# Side-chain replacements in a nanobody against Arcve_1934

The target is the UPF0292 protein Arcve_1934 from Archaeoglobales.

Target sequence: MNLEEFFEFVEIIDELRVRAEEGAVIIVEGSKDVEALRELGVQGEILKASALPTPLIVDEVGAREVIILTDWDRRGEILEKDLVRKFSSWGITPDVRIRKRLFALISKEITSIENLSAYYFRVRDELGRKRI

Starting nanobody, numbered sequentially rather than by an antibody scheme: EVQLQESGGGLVQAGGSLRLSCAASGRTSRILAMGWFRQAPGKEREFVAEINWGGGSTYYADSVKGRFTISRDNAKNTVYLQMNSLKPEDTAVYYCAANRLTDIYYAYWGQGTQVTVSS

All structures and binding effects here are computed predictions, not laboratory measurements.

1. The first candidate combines Ser57Lys in CDR2 with Tyr105Val in CDR3, and its predicted affinity is much lower than that of the starting design. Lysine turns a hydrogen bond to target Glu39 into a salt bridge. Valine, however, gives up the tyrosine's packing against target Arg124, Asp125, Gly128 and Ile132, a loss that probably outweighs the new charge pair. The starting design remains the incumbent.

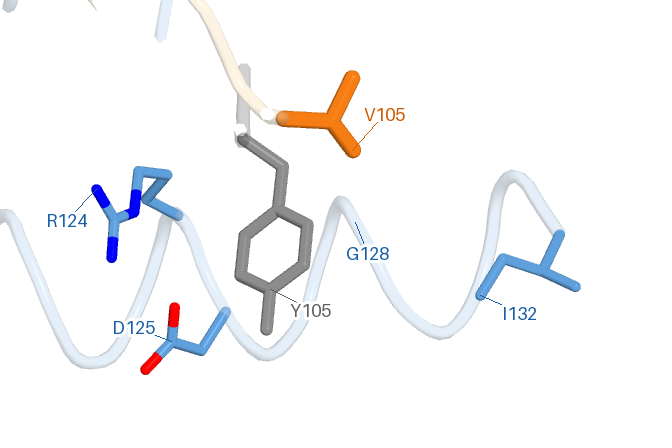
Tyr105Val beside target Arg124, Asp125, Gly128 and Ile132, with the old side chain gray, the new one orange and target residues blue. The close-ups each come from a single predicted structure, whose polar contacts are dashed; only those that persist from model to model count as bonds in the text.

2. With Leu32Val in CDR1 and Gly55Ser in CDR2, computed binding goes up. The smaller valine still reaches the target's hydrophobic Leu40, Tyr120 and Phe121. Serine rests against target Glu39, which glycine only grazed, and hydrogen-bonds to it as binder Ser57 stops doing so. Framework residues Phe37 and Trp109 also meet target Ile132. Either replacement could be responsible, and both carry forward.

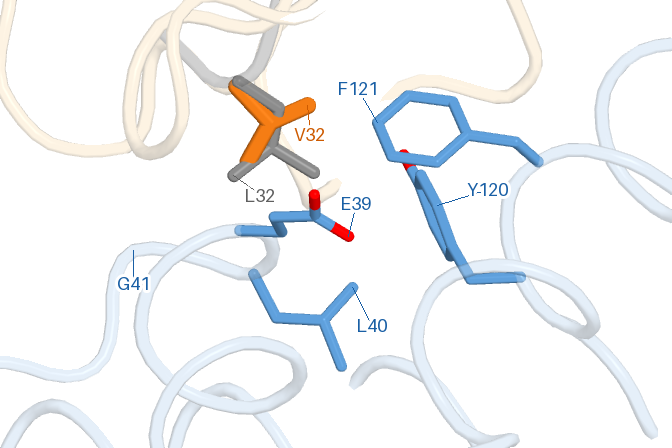
Leu32Val near target Leu40, Tyr120 and Phe121.

3. Pairing Asn52Arg in CDR2 with Ile104Leu in CDR3 is computed to be favorable. Leucine keeps the contacts with target Leu3, Phe7 and Leu127 and adds Phe6 and Gly128, suggesting that its branching fits these helices better. Arginine trades asparagine's contacts with target Glu39 for packing on Phe121, although it lies near the like charge of target Arg124. This candidate becomes the incumbent.

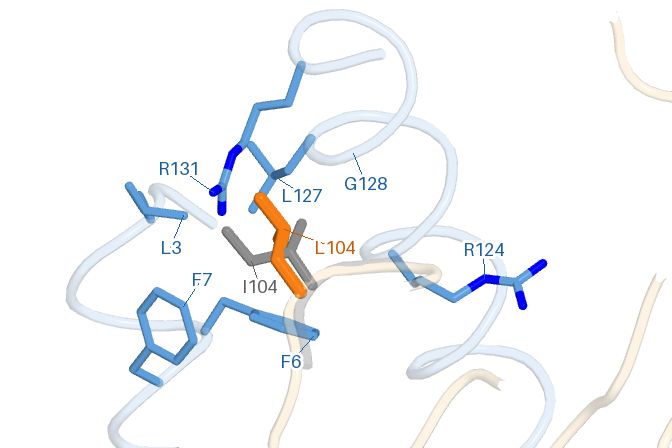
Ile104Leu among target Leu3, Phe6, Phe7, Leu127 and Gly128.

4. Leu101Ile and Tyr106Asn, both in CDR3, are together predicted to be very harmful. Isoleucine retains target Ile13 and Tyr120 but exchanges Asp14 for Leu40, while asparagine loses a glancing contact with target Arg124. Binder Thr102 also leaves target Asp14, and binder Leu104 leaves target Phe7, so the pair may disturb how the loop sits.

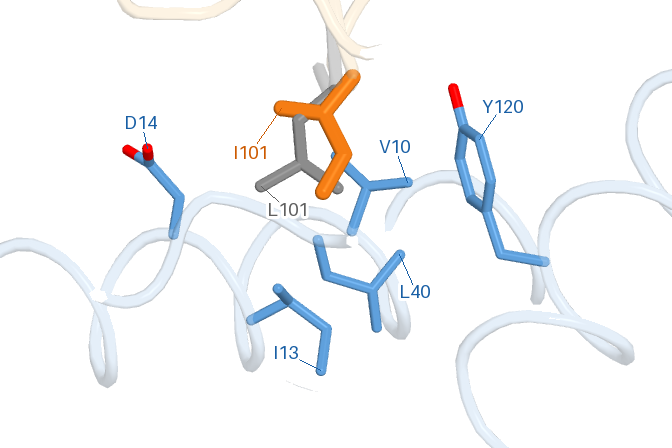
Leu101Ile with target Ile13, Asp14, Leu40 and Tyr120.

5. Next come Gly54Ala and Ser55Phe in CDR2, and predicted affinity is higher. Alanine packs against target Glu39, where glycine made only faint contact. Phenylalanine gives up serine's hydrogen bonds but spreads across target Glu35, Arg38 and Glu39. Charged side chains have nonpolar stems, and covering them may more than repay the lost bonds. Both replacements join the incumbent.

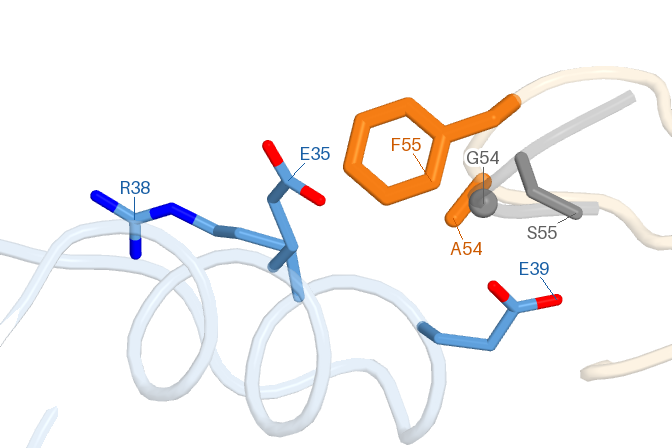
Gly54Ala and Ser55Phe beside target Glu35, Arg38 and Glu39.

6. When Asn99Phe and Leu104Phe enter CDR3, computed binding goes down sharply. Asparagine's hydrogen bonds to target Tyr120 and Arg124 give way to packing on those residues and Phe121. The ring at 104 gains target Arg131 but loses Phe6, and binder Val32 parts from target Leu40 and Tyr120. Lost polar bonds and added bulk are both plausible causes.

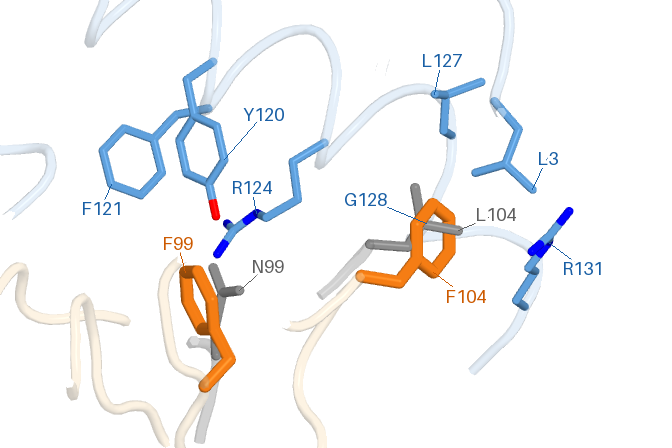
Asn99Phe and Leu104Phe near target Leu3, Tyr120, Arg124 and Arg131.

7. Asn99His with Leu104Phe is computed to be strongly unfavorable. Histidine preserves the hydrogen bond to target Tyr120 but merely leans on Arg124. Phenylalanine holds only target Leu3 and Phe7, losing Phe6, Leu127 and Gly128. A polar ring at 99 therefore does not rescue the combination.

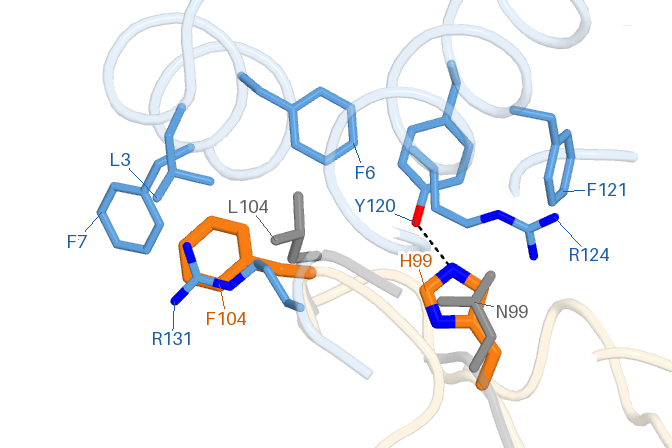
Asn99His and Leu104Phe with target Leu3, Phe7, Tyr120 and Arg124.

8. For Arg30Gln in CDR1 with Tyr106Leu, predicted affinity is lower. Glutamine removes a positive charge near target Arg17, but also reduces the salt bridge with target Asp14 to a hydrogen bond. Leucine has no stable target partner, and neighboring binder Tyr105 stops packing on target Arg129 and Ile132. Tyr106 hardly meets the target itself, so it may help by supporting its neighbor.

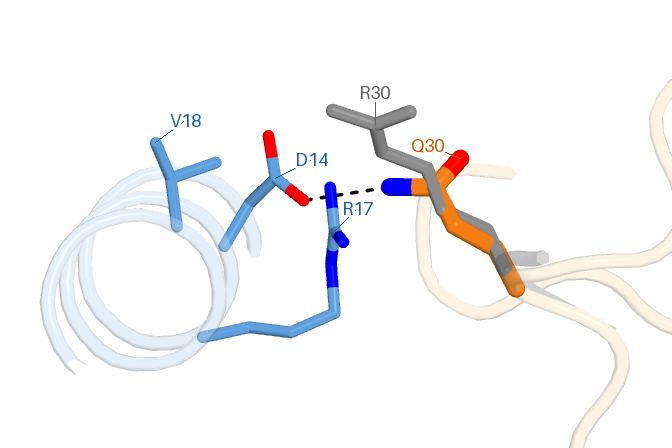
Arg30Gln beside target Asp14, Arg17 and Val18.

9. The candidate carrying Leu101Thr and Tyr106Ala has far lower predicted affinity. Threonine hydrogen-bonds to target Arg17 and reaches Leu40, but abandons leucine's packing on Ile13 and Asp14. Alanine loses the tyrosine's light contacts with target Arg124 and Ile132. The new polar bond apparently cannot make up for trimming two large side chains.

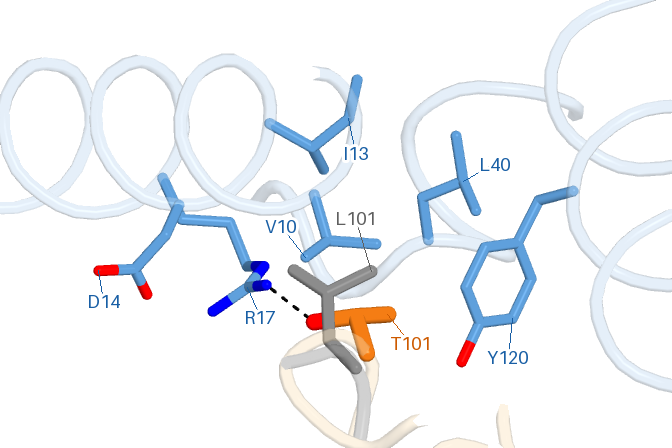
Leu101Thr among target Ile13, Asp14, Arg17, Leu40 and Tyr120.

10. Two prolines in CDR3, Leu101Pro and Asp103Pro, send computed binding steeply down. Pro101 retains only packing on target Tyr120 and loses the backbone hydrogen bond to it. Pro103 drops aspartate's marginal contacts with target Phe6, Phe7 and Tyr120. Proline restricts the backbone and lacks an amide hydrogen, so the loop may no longer adopt a suitable shape.

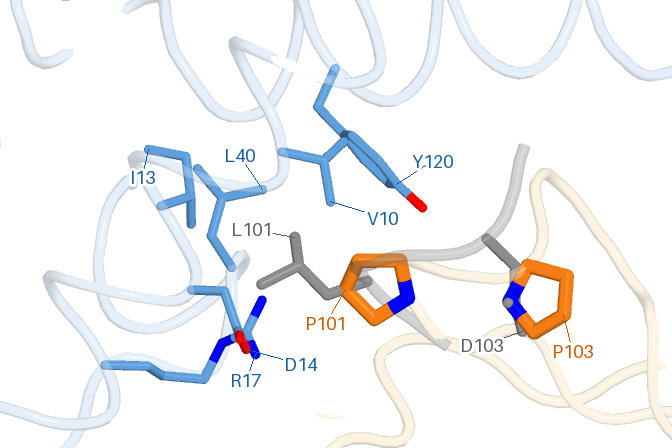
Leu101Pro and Asp103Pro near target Ile13, Asp14 and Tyr120.

11. The reversion Arg52Asn, together with Tyr105Thr, is predicted to be highly harmful. In the present incumbent, Arg52 forms a salt bridge with target Glu39, which asparagine cannot supply. Threonine loses all of tyrosine's packing on target Arg124, Gly128, Arg129 and Ile132, plus its hydrogen bond to Arg129. Like valine earlier, it seems too short for this surface.

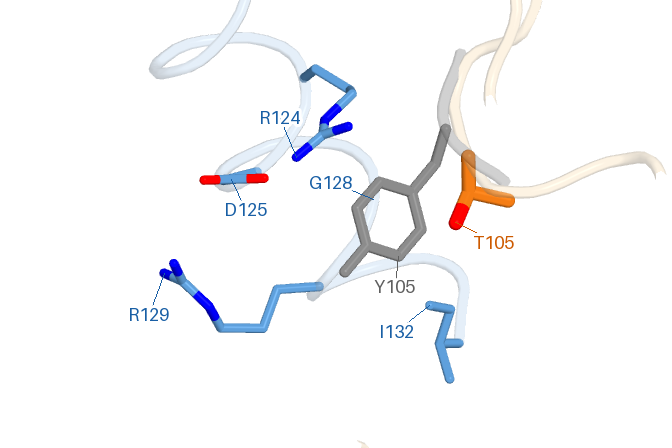
Tyr105Thr beside target Arg124, Gly128, Arg129 and Ile132.

12. After Phe55Val and Asp103His, predicted affinity is much lower. Valine keeps target Glu39 but no longer covers Glu35 or Arg38. Histidine, like the aspartate before it, only brushes the target. The contacts point to the missing ring at 55, although an effect of histidine on CDR3 cannot be excluded.

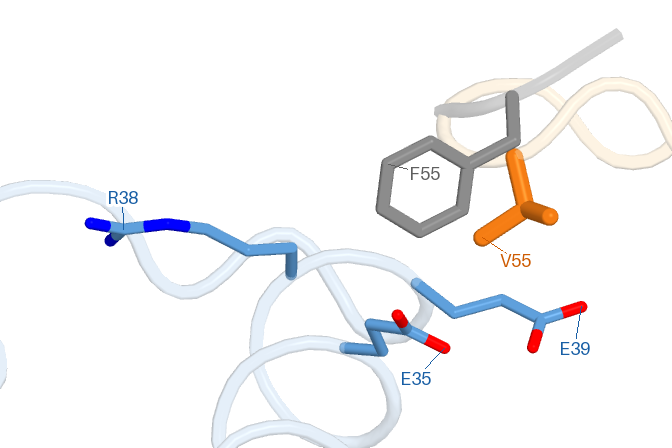
Phe55Val with target Glu35, Arg38 and Glu39.

13. Combining Arg52Met with Thr102Trp in CDR3 is computed to be very unfavorable. Methionine stays on target Phe121 but forfeits the salt bridge to Glu39. Tryptophan keeps target Asp14 and adds Val10, while binder Asn99 loses its hydrogen bond to target Tyr120. The extra nonpolar contact seems a poor exchange for these polar interactions.

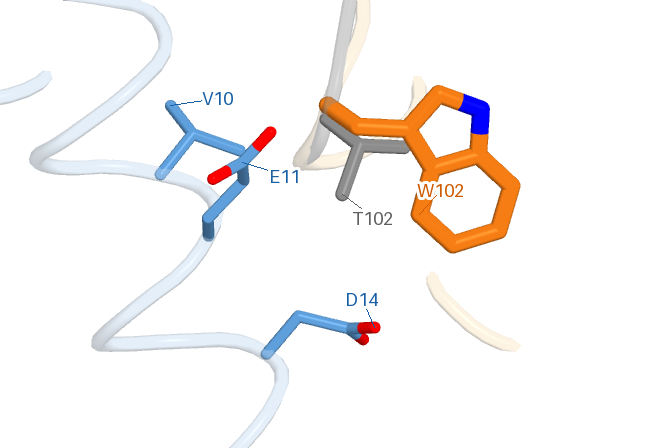
Thr102Trp near target Val10, Glu11 and Asp14.

14. With Thr102Ala and Leu104Phe, computed binding goes down. Alanine gives up threonine's contact with target Asp14 and only skims Phe7 and Val10. Phenylalanine reaches target Arg131 but again misses Phe6. That recurring loss suggests a poorer fit than leucine, although Leu104Phe has not appeared on its own.

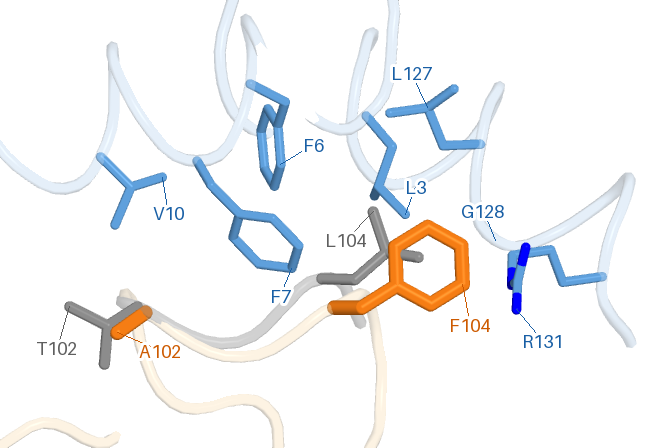
Thr102Ala and Leu104Phe among target Phe6, Phe7, Val10 and Arg131.

15. Arg30Ser plus Asn99Lys is predicted to be severely harmful. The modelled complex is too uncertain for its contacts to explain why. On chemical grounds, serine cannot keep the salt bridge to target Asp14, and lysine would put a positive charge where asparagine hydrogen-bonds to target Tyr120 and the positive Arg124.

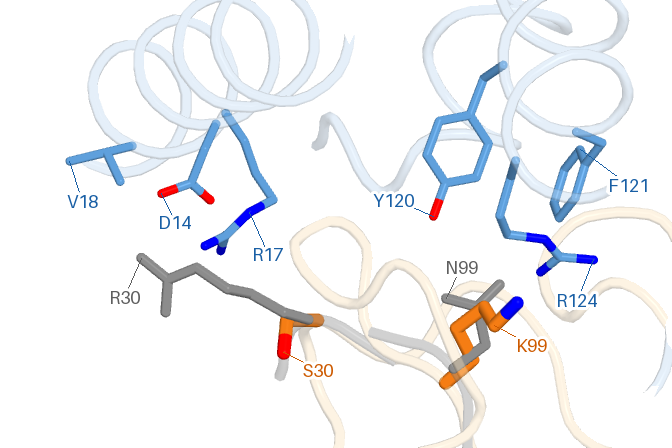
Arg30Ser and Asn99Lys with target Asp14, Arg17, Tyr120 and Arg124.

16. Leu104Trp and Tyr106Leu give lower predicted affinity. Despite its size, tryptophan reaches only target Leu3, Phe7 and Leu127, losing Phe6 and Gly128. Leu106 makes no lasting target contact, and binder Tyr105 loses its packing on target Gly128 and Ile132, again consistent with a supporting role for Tyr106.

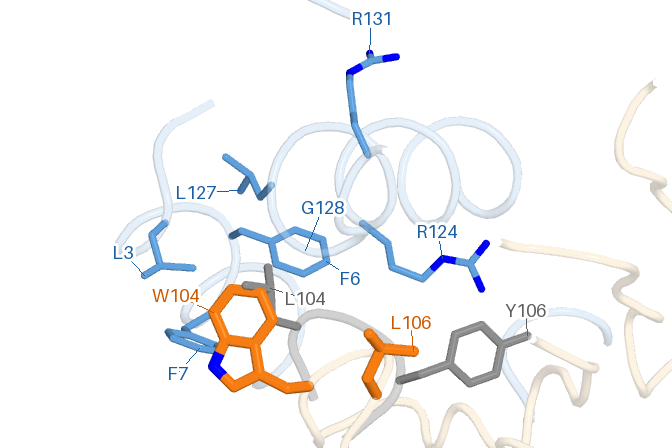
Leu104Trp and Tyr106Leu near target Leu3, Phe6, Phe7 and Leu127.

17. The pair Leu101Phe and Tyr105His is computed to be unfavorable. Phenylalanine adds target Val10 and Leu40, but it and binder Arg30 and Thr102 all cease packing on target Asp14. Histidine keeps target Arg124, Gly128 and Ile132 and hydrogen-bonds to Asp125 instead of Arg129. Retaining a ring at 105 may explain why the setback is milder than in the candidates with valine or threonine there.

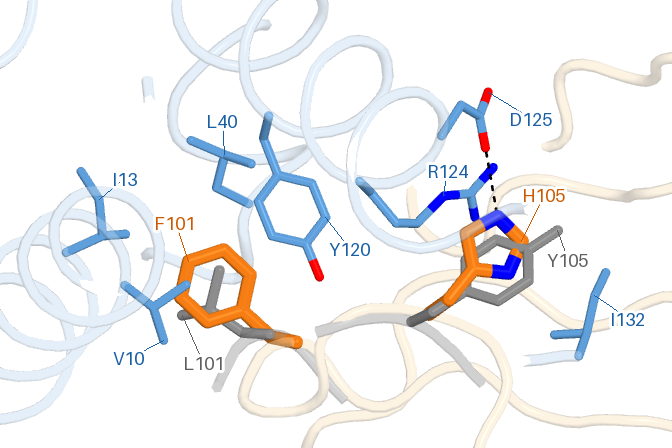
Leu101Phe and Tyr105His beside target Val10, Tyr120, Arg124 and Asp125.

18. When Phe55Val accompanies Leu101His, computed binding goes down greatly. Valine leaves target Glu35 and Arg38 and scarcely reaches Glu39. Histidine hydrogen-bonds to target Asp14 and Arg17, but loses leucine's packing on Ile13 and Tyr120 and the backbone bond to Tyr120. The new bonds probably fail to offset the lost packing at both sites.

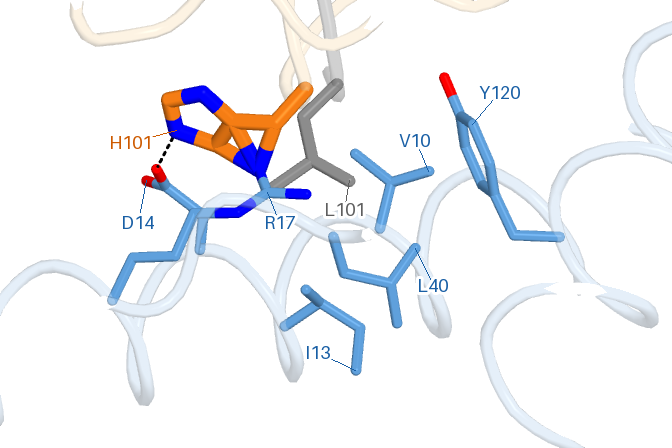
Leu101His among target Ile13, Asp14, Arg17 and Tyr120.

The best design overall is candidate 5, with much higher predicted affinity than the start. It carries Leu32Val, Asn52Arg, Gly54Ala, Gly55Phe (by way of serine) and Ile104Leu.

Final sequence: EVQLQESGGGLVQAGGSLRLSCAASGRTSRIVAMGWFRQAPGKEREFVAEIRWAFGSTYYADSVKGRFTISRDNAKNTVYLQMNSLKPEDTAVYYCAANRLTDLYYAYWGQGTQVTVSS

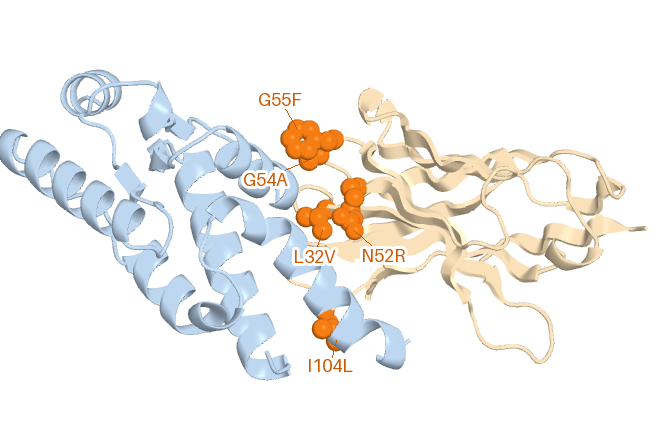
The whole final complex, with the target pale blue, the binder pale orange and side chains that differ from the start as orange spheres.

The predictions favor a binder whose CDR3 lays well-fitted side chains against the target's helices, though every replacement comes paired, so single-position preferences are inferences. Leucine suits position 101, against target Ile13, Asp14 and Tyr120, and position 104, among target Leu3, Phe6, Phe7 and Leu127. Position 105 favors a tyrosine spanning target Arg124, Gly128, Arg129 and Ile132. Outside CDR3, the preferred design has a compact valine at 32 on target Leu40, Tyr120 and Phe121, and alanine at 54 beside an aromatic ring at 55 that covers target Glu35, Arg38 and Glu39.

Around that packing, the predictions favor keeping salt bridges from binder Arg30, Glu50 and Arg52 to target Asp14, Arg124 and Glu39, respectively, and a small neutral amide at 99 that bonds to target Tyr120 and Arg124. They argue against large rings at 104, short side chains at 105, valine at 55, polar residues or proline at 101, and replacing Tyr106 merely because it makes little direct contact.